# Sequence changes in a nanobody modelled against a Woeseia protein

The target was the water stress and hypersensitive response domain-containing protein from Woeseia, possibly a single domain of it.

Target sequence: MSLLFSACASQGPAIESPVVEISSIELLELNLRRQTFRLHFDVANPNPFPLPVKSVQYTVFLESRQFASGETGSRFTVPARGESTFDISVDLDLMSTAASFASLLRSGTSRPIPYQVNGSVAVGIPFTPPLRFTQDGTILVR

Starting nanobody, numbered sequentially along the chain: DVQLQASGGGSVQAGGSLRLSCVASQNITNSNSLGWYRQVPGSQRERVALIASGKIIYAGSVEGRFTISRDNAKNSIYLQMNNLKPEDSAVYYCRALLYEKYWGQGTQVTVSS

A model of the two together, with the target as the first chain:
Amino acid sequence: MSLLFSACASQGPAIESPVVEISSIELLELNLRRQTFRLHFDVANPNPFPLPVKSVQYTVFLESRQFASGETGSRFTVPARGESTFDISVDLDLMSTAASFASLLRSGTSRPIPYQVNGSVAVGIPFTPPLRFTQDGTILVR
Amino acid sequence: DVQLQASGGGSVQAGGSLRLSCVASQNITNSNSLGWYRQVPGSQRERVALIASGKIIYAGSVEGRFTISRDNAKNSIYLQMNNLKPEDSAVYYCRALLYEKYWGQGTQVTVSS
């Protein structure tokens, strides 16, 4: 009886998750009623084939507090081993729970703010569940 | 103000090797995305290699021939380029995503047949 097992094959998804990072935060509008921020994301595709993205579900934390959560409705394709971008807009109302983020983001114009983003990318590839991602870093607000 | 200083370019015959280096003026950590890009006049800048989040991504045209690496203690990013081909001729730029995107000034690589 000669069963040989090669136990070393095998743990990786057939499709690698993209790398999703925040590349900038812009302050678009600041007034007494609201503050508007735009978050720019870079997406890098480690696969040797394109990723036809249907949507991106995301949650963004700044200094370990949830800052934004949502899902994009826009479709785009990340080229094979290439990159693409997407943006989100975040509106804060200074008369609500957003006041602590307004203070944090203003300090972020002079010092980096630690962030975490996680979520999933739904792709138009048959038999493929959403591809999960997580990333930390630091960012300045501009 | 962050500066990236790239070096190591030059002229080489096809089949040769070069090693590019890029030194950052601020500390680099493992959470920073680091990459090498190249550009031929009249074309858009192309990513050649990326280190991000424990992943390394190469352009298909250089996979197996080029190796990106980092040395955080020296604030340095490297690109080892082996088996160079004339189509690898370009200006090579390092890029770091630290607090925002920073680019080096570029170093010319010329590969003759």
């Amino acid at each position: 009886m000669s069963l040989l097992f090669s136990a070393c094959a095998s743990q990786g998804p057939a499709i690698e998750s993209p790398v999703v990072e925040i590349s900038s935060i812009e302050l678009l509008e600041l007034n007494l009623r609201r503050q508007t921020f735009r978050l720019h994301f870079d997406v890098a595709n480690p696969n040797p084939f394109p990723l036809p993205v249907k949507s991106v579900q995301y949650t963004v934390f700044l200094e370990s507090r949830q800052f934004a959560s949502g899902e994009t409705g826009s479709r785009f394709t990340v080229p094979a081993r290439g990159e693409s971008t997407f943006d989100i807009s975040v509106d804060l109302d200074l008369m609500s729970t957003a006041a602590s983020f307004a203070s944090l983001l203003r300090s972020g114009t002079s010092r980096p703010i630690p962030y975490q983003v996680n979520g999933s990318v739904a792709v138009g590839i048959p038999f493929t569940p959403p591809l999960r991602f997580t990333q930390d870093g630091t960012i300045l607000v501009r | 103000d962050v500066q990236l200083q790239a070096s190591g370019g030059g002229s080489v015959q096809a089949g040769g090797s070069l090693r590019l280096s890029c030194v950052a003026s601020q500390n680099i950590t493992n959470s920073n995305s680091l990459g090498w890009y190249r550009q031929v006049p009249g074309s858009q800048r192309e990513r050649v290699a990326l280190i991000a989040s424990g992943k390394i991504i190469y352009a298909g045209s250089v996979e197996g021939r080029f190796t990106i690496s980092r040395d955080n203690a020296k604030n340095s990013i490297y690109l080892q380029m082996n088996n160079l081909k004339p189509e690898d001729s370009a200006v090579y730029y390092c890029r770091a995503l630290l607090y925002e995107k920073y680019w080096g000034q570029g170093t010319q690589v010329t590969v003759s047949s």

All structures and outcomes below came from a prediction model, and binding was never measured.

1. I57Q made the nanobody a much poorer predicted binder than the starting design, which served as the baseline. In CDR2, I57 had rested against target A44, P46 and R81, whereas the variant could not be docked with confidence. A polar amide probably suited this largely nonpolar surface less well than isoleucine.

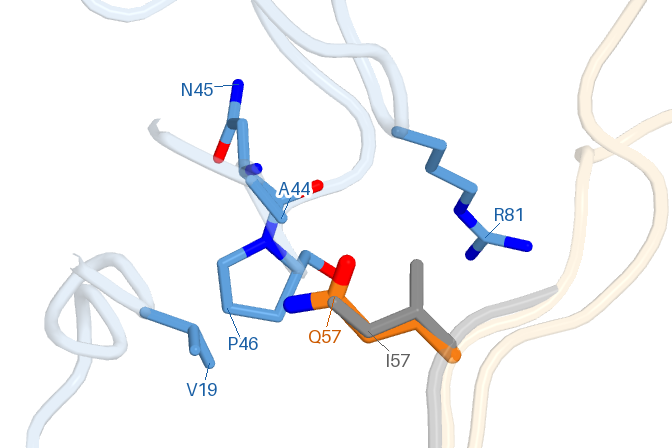
I57Q near target A44, P46 and R81, with the variant superposed on the earlier pose (old side chain gray, new orange, target residues blue). Only one of the repeated predictions is pictured each time, with dashes for its possible hydrogen bonds; the text counts only contacts that most of the models share.

2. With I57Q + E100W, predicted affinity was lower. The nanobody adopted a different pose, in which Q57 only grazed target S23, S24 and L140. In CDR3, the salt bridge from E100 to target R142 gave way to packing of W100 on target V19. Both original contacts were thus lost, although the rearrangement obscured each mutation's share.

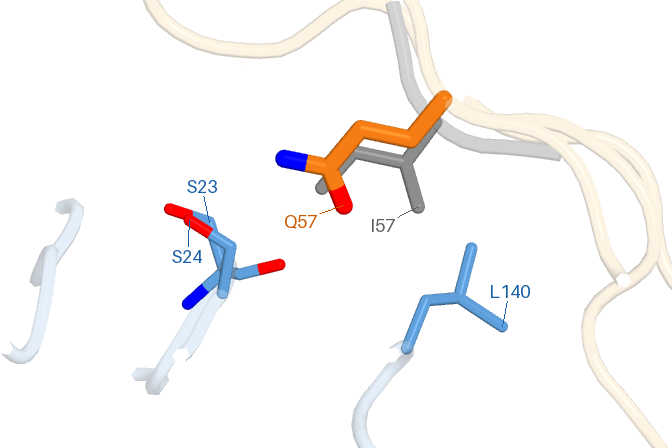
I57Q near target S23, S24 and L140, with the old binder superposed on the new pose.

3. The predicted effect of Y99M, in CDR3, was negative. Y99 had packed against target P112 and L140 and formed a main-chain hydrogen bond with L140. Methionine kept the packing but lost that bond, perhaps a loss that a new backbone hydrogen bond between binder L98 and target T138 could not offset.

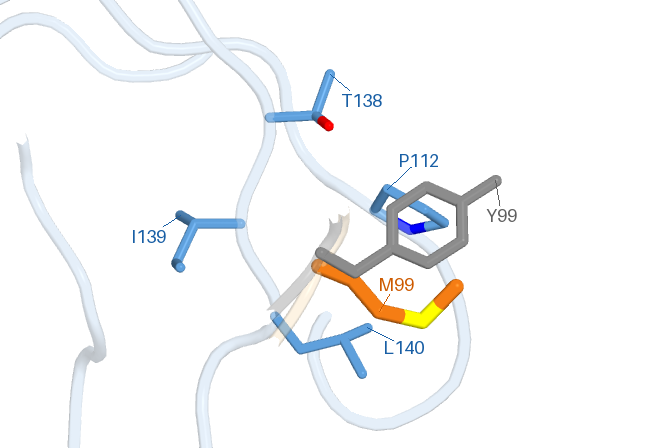
Y99M beside target P112, T138, I139 and L140.

4. S33F + Y99F was far less likely to bind, by the model, and no reliable pose emerged. Phenylalanine could not reproduce the hydrogen bond from S33, in CDR1, to target E21, and it removed the hydroxyl at binder position 99. Either mutation may have been responsible.

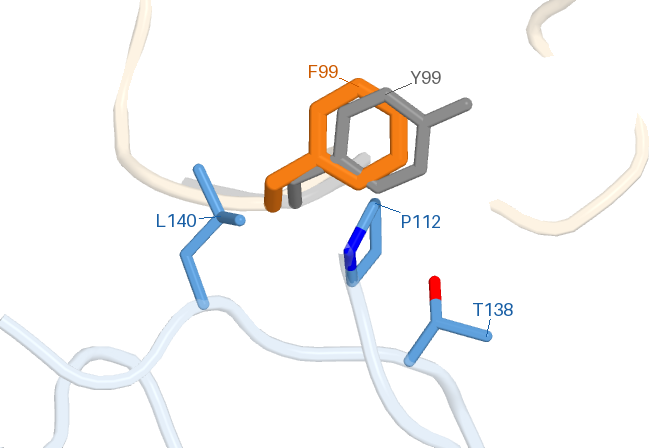
Y99F beside target P112, T138 and L140.

5. The modelled interface deteriorated sharply with S31Y + Y99A. In CDR1, S31 had brushed target Q135 and D136, while Y31 found no stable partner. A99 retained the packing and main-chain bond of tyrosine and also reached target I139. Binder N32 gained a hydrogen bond to the target T138 backbone and binder R95 a salt bridge to target E21, while I57 left target A44. These contacts did not explain so large a decline.

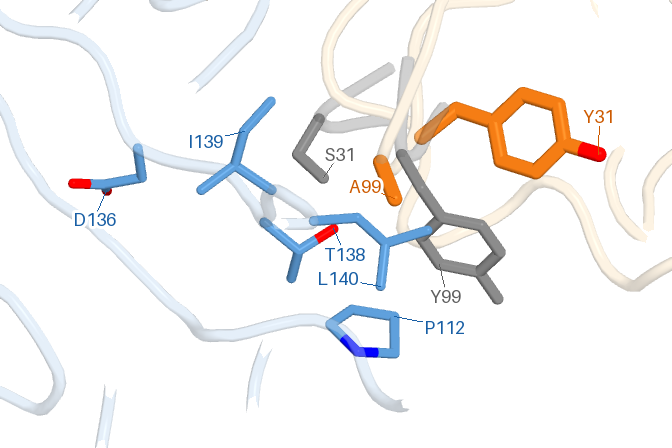
S31Y + Y99A with target P112, D136, T138, I139 and L140.

6. Y58R gave a poorer predicted binder. This CDR2 tyrosine had made only marginal contact with target R81, to which R58 formed a backbone hydrogen bond. Placing another positive charge near R81 may have outweighed that gain.

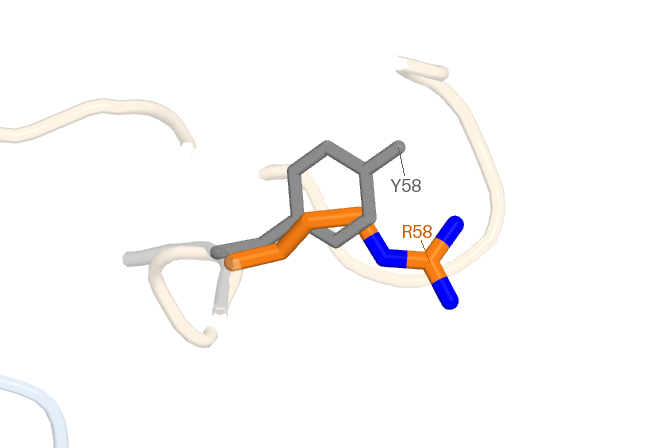
Y58R, with no target residue close enough to be drawn.

7. A59K left predicted affinity essentially unchanged, and the starting design remained the baseline. A59, in CDR2, had lain at the fringe of target R81, and lysine made no persistent contact, suggesting a peripheral position.

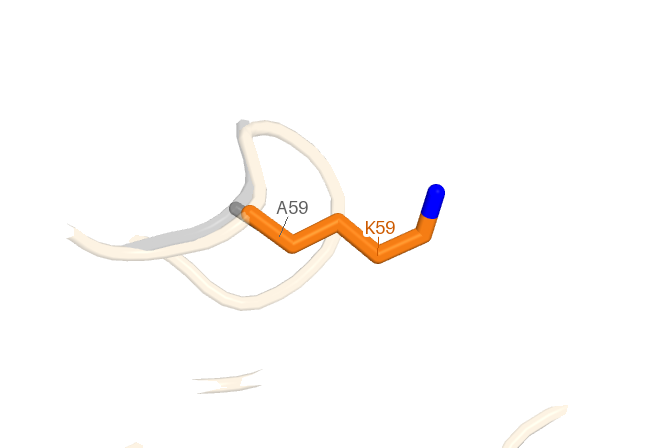
A59K, with no target residue near enough to appear.

8. For Y99I, predicted affinity was much lower. The contacts of Y99 with target P112 and L140 were replaced by no dependable binding mode. Isoleucine branches next to the main chain and may have restricted the CDR3 conformation needed to pair with L140.

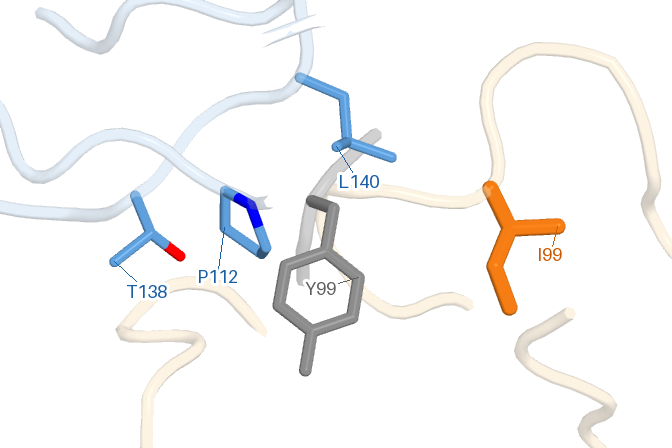
Y99I near target P112, T138 and L140, with the variant superposed on the earlier pose.

9. Y99L had a strongly negative predicted effect. Leucine branches farther from the main chain, yet it too left the pose uncertain. Branching at the first side-chain carbon could therefore not be the whole explanation, and hydrophobicity alone appeared insufficient beside target P112 and L140.

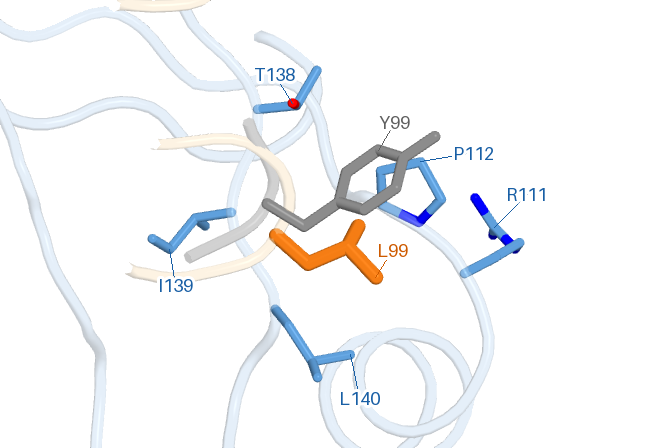
Y99L beside target R111, P112, T138, I139 and L140.

10. L98Q + E100Q made binding much less likely, by the model, which could not place the nanobody confidently. In CDR3, L98 had scarcely met target T138, while E100 had paired with target R142. Neutral glutamine cannot form that salt bridge, a plausible cost, but a polar residue at position 98 may also have unsettled the loop.

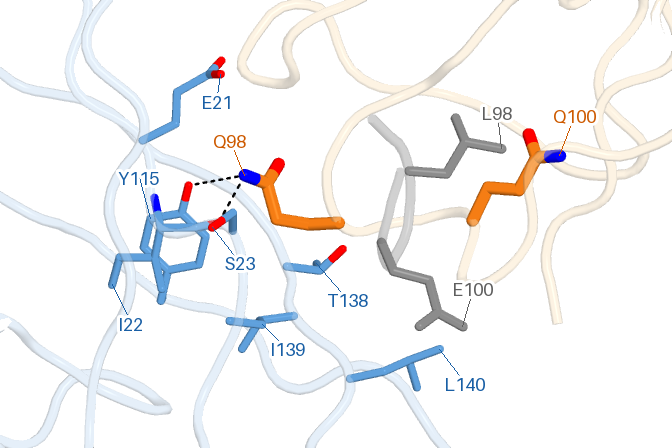
L98Q + E100Q with target E21, I22, S23, Y115, T138, I139 and L140.

11. With Y99G the modelled interface improved, and this variant became the baseline. Glycine gave up the side-chain packing on target P112 and L140, but kept the main-chain bond to L140 and added one to target T138. Binder E100 now packed on L140. Since tyrosine had outperformed methionine, isoleucine and leucine, smaller was not simply better. More probably, glycine's particular conformational freedom let CDR3 settle against the end of the target strand.

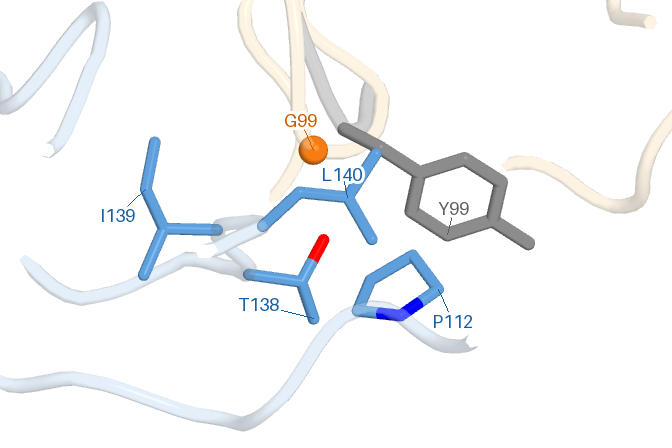
Y99G beside target P112, T138, I139 and L140.

12. G99P produced a far poorer predicted binder, with no credible pose. G99 had bonded to target T138 and L140 through its main chain. Proline lacks an amide hydrogen and constrains the backbone, so it probably prevented this pairing.

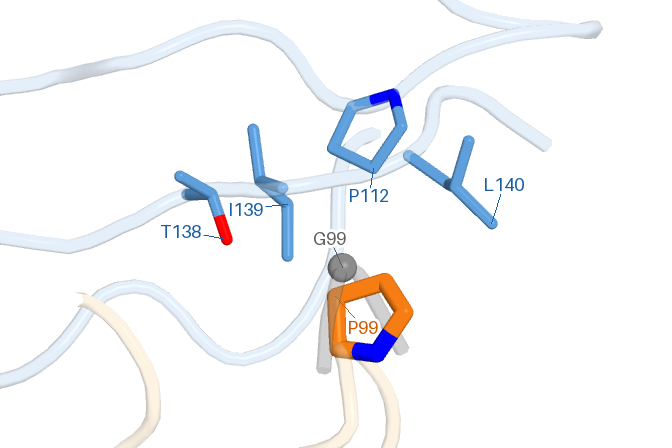
G99P beside target P112, T138, I139 and L140.

13. Predicted affinity was higher with S33R + K101Y, and both mutations joined Y99G in the baseline. Where S33 had hydrogen-bonded to target E21, R33 packed on it and formed salt bridges with E21 and E83. In CDR3, Y101 exchanged lysine's salt bridge with target D42 for a hydrogen bond, and packed on target S23 and D42. Elsewhere, binder N32 bonded to the target D136 backbone, and binder R47 and L50 packed on E83. R47 lost its bond to the target G82 backbone, and binder L97 its packing on E21. A long cationic side chain seemed well matched to these acidic strands, but neither mutation was tested alone.

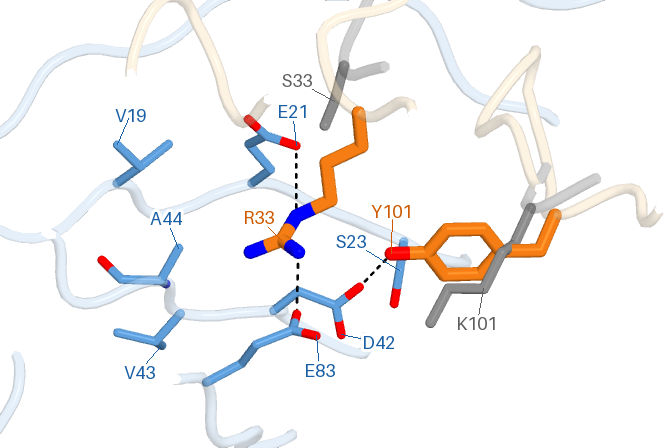
S33R + K101Y with target E21, S23, D42 and E83 among the surrounding residues.

14. The reversion G99Y lowered predicted affinity. Tyrosine kept the main-chain bond to target L140 and packed on target P112, I139 and L140, while binder N32 gained contact with target Q135. However, binder E100 no longer lay against L140. Glycine was thus preferred in this background too, possibly because it let the neighbouring residue approach the target.

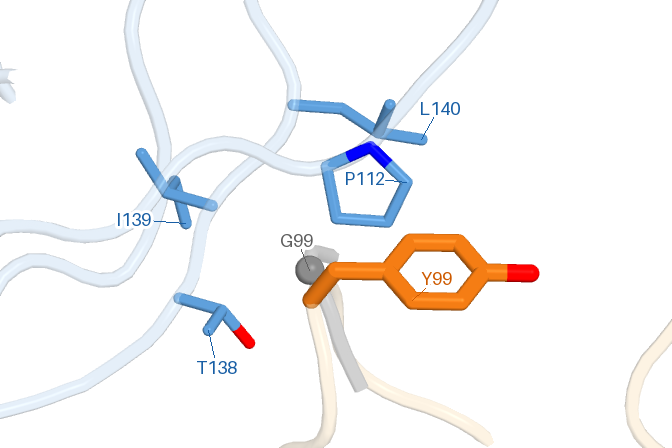
G99Y beside target P112, T138, I139 and L140.

15. L97H had a positive predicted effect and was retained. In CDR3, L97 had only packed on target S23, whereas histidine also hydrogen-bonded to its backbone. Binder S53 traded its bond to target Q135 for a backbone hydrogen bond with target E21, and R33 lost its packing on E21. The imidazole probably helped by satisfying an exposed polar group of the strand, which leucine could not do.

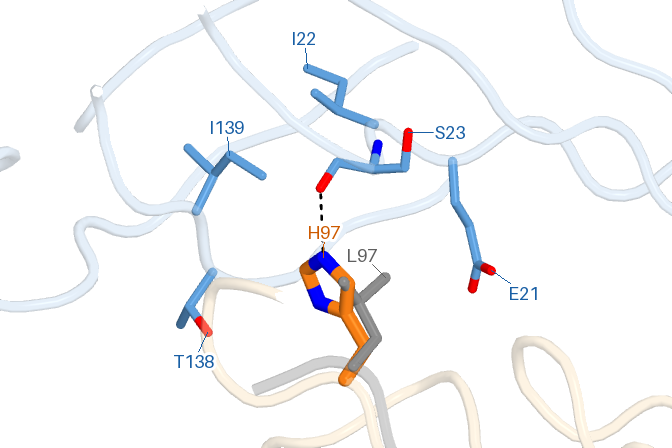
L97H beside target E21, I22, S23, T138 and I139.

The best design overall carried S33R + L97H + Y99G + K101Y. It was a far better predicted binder than the starting nanobody, and its interface was modelled with confidence.

Final sequence: DVQLQASGGGSVQAGGSLRLSCVASQNITNSNRLGWYRQVPGSQRERVALIASGKIIYAGSVEGRFTISRDNAKNSIYLQMNNLKPEDSAVYYCRAHLGEYYWGQGTQVTVSS

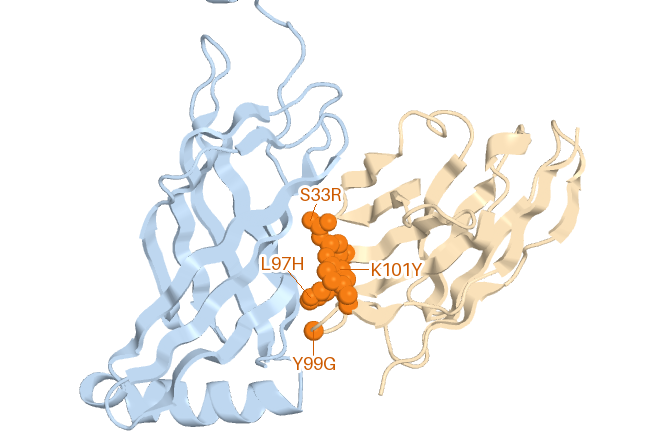
The final complex, with the target pale blue, the binder pale orange and the side chains that differ from the start as orange spheres.

Taken together, the predictions favored a binder that complemented the target's charges and bonded to its exposed backbone. On the acidic strands, they favored arginine at binder position 33, bridging target E21, D42 and E83, together with tyrosine at 101, hydrogen-bonded to D42, although these were supported only as a pair. In CDR3, they favored histidine at 97 against target S23, glycine at 99 for main-chain pairing with target L140, and glutamate at 100 facing target R142. In CDR2, nonpolar I57 suited the surface formed by target A44, N45, P46 and R81. The final model also paired binder R47, K55 and E63 with target E83, E16 and R81, respectively, but those positions were never varied.

The predictions disfavored glutamine at binder position 57, arginine at 58, and proline, isoleucine, leucine or methionine at 99. Combinations that removed the charge at 100, or placed an aromatic ring at 31 or 33, also fared poorly, although those mutations were never isolated.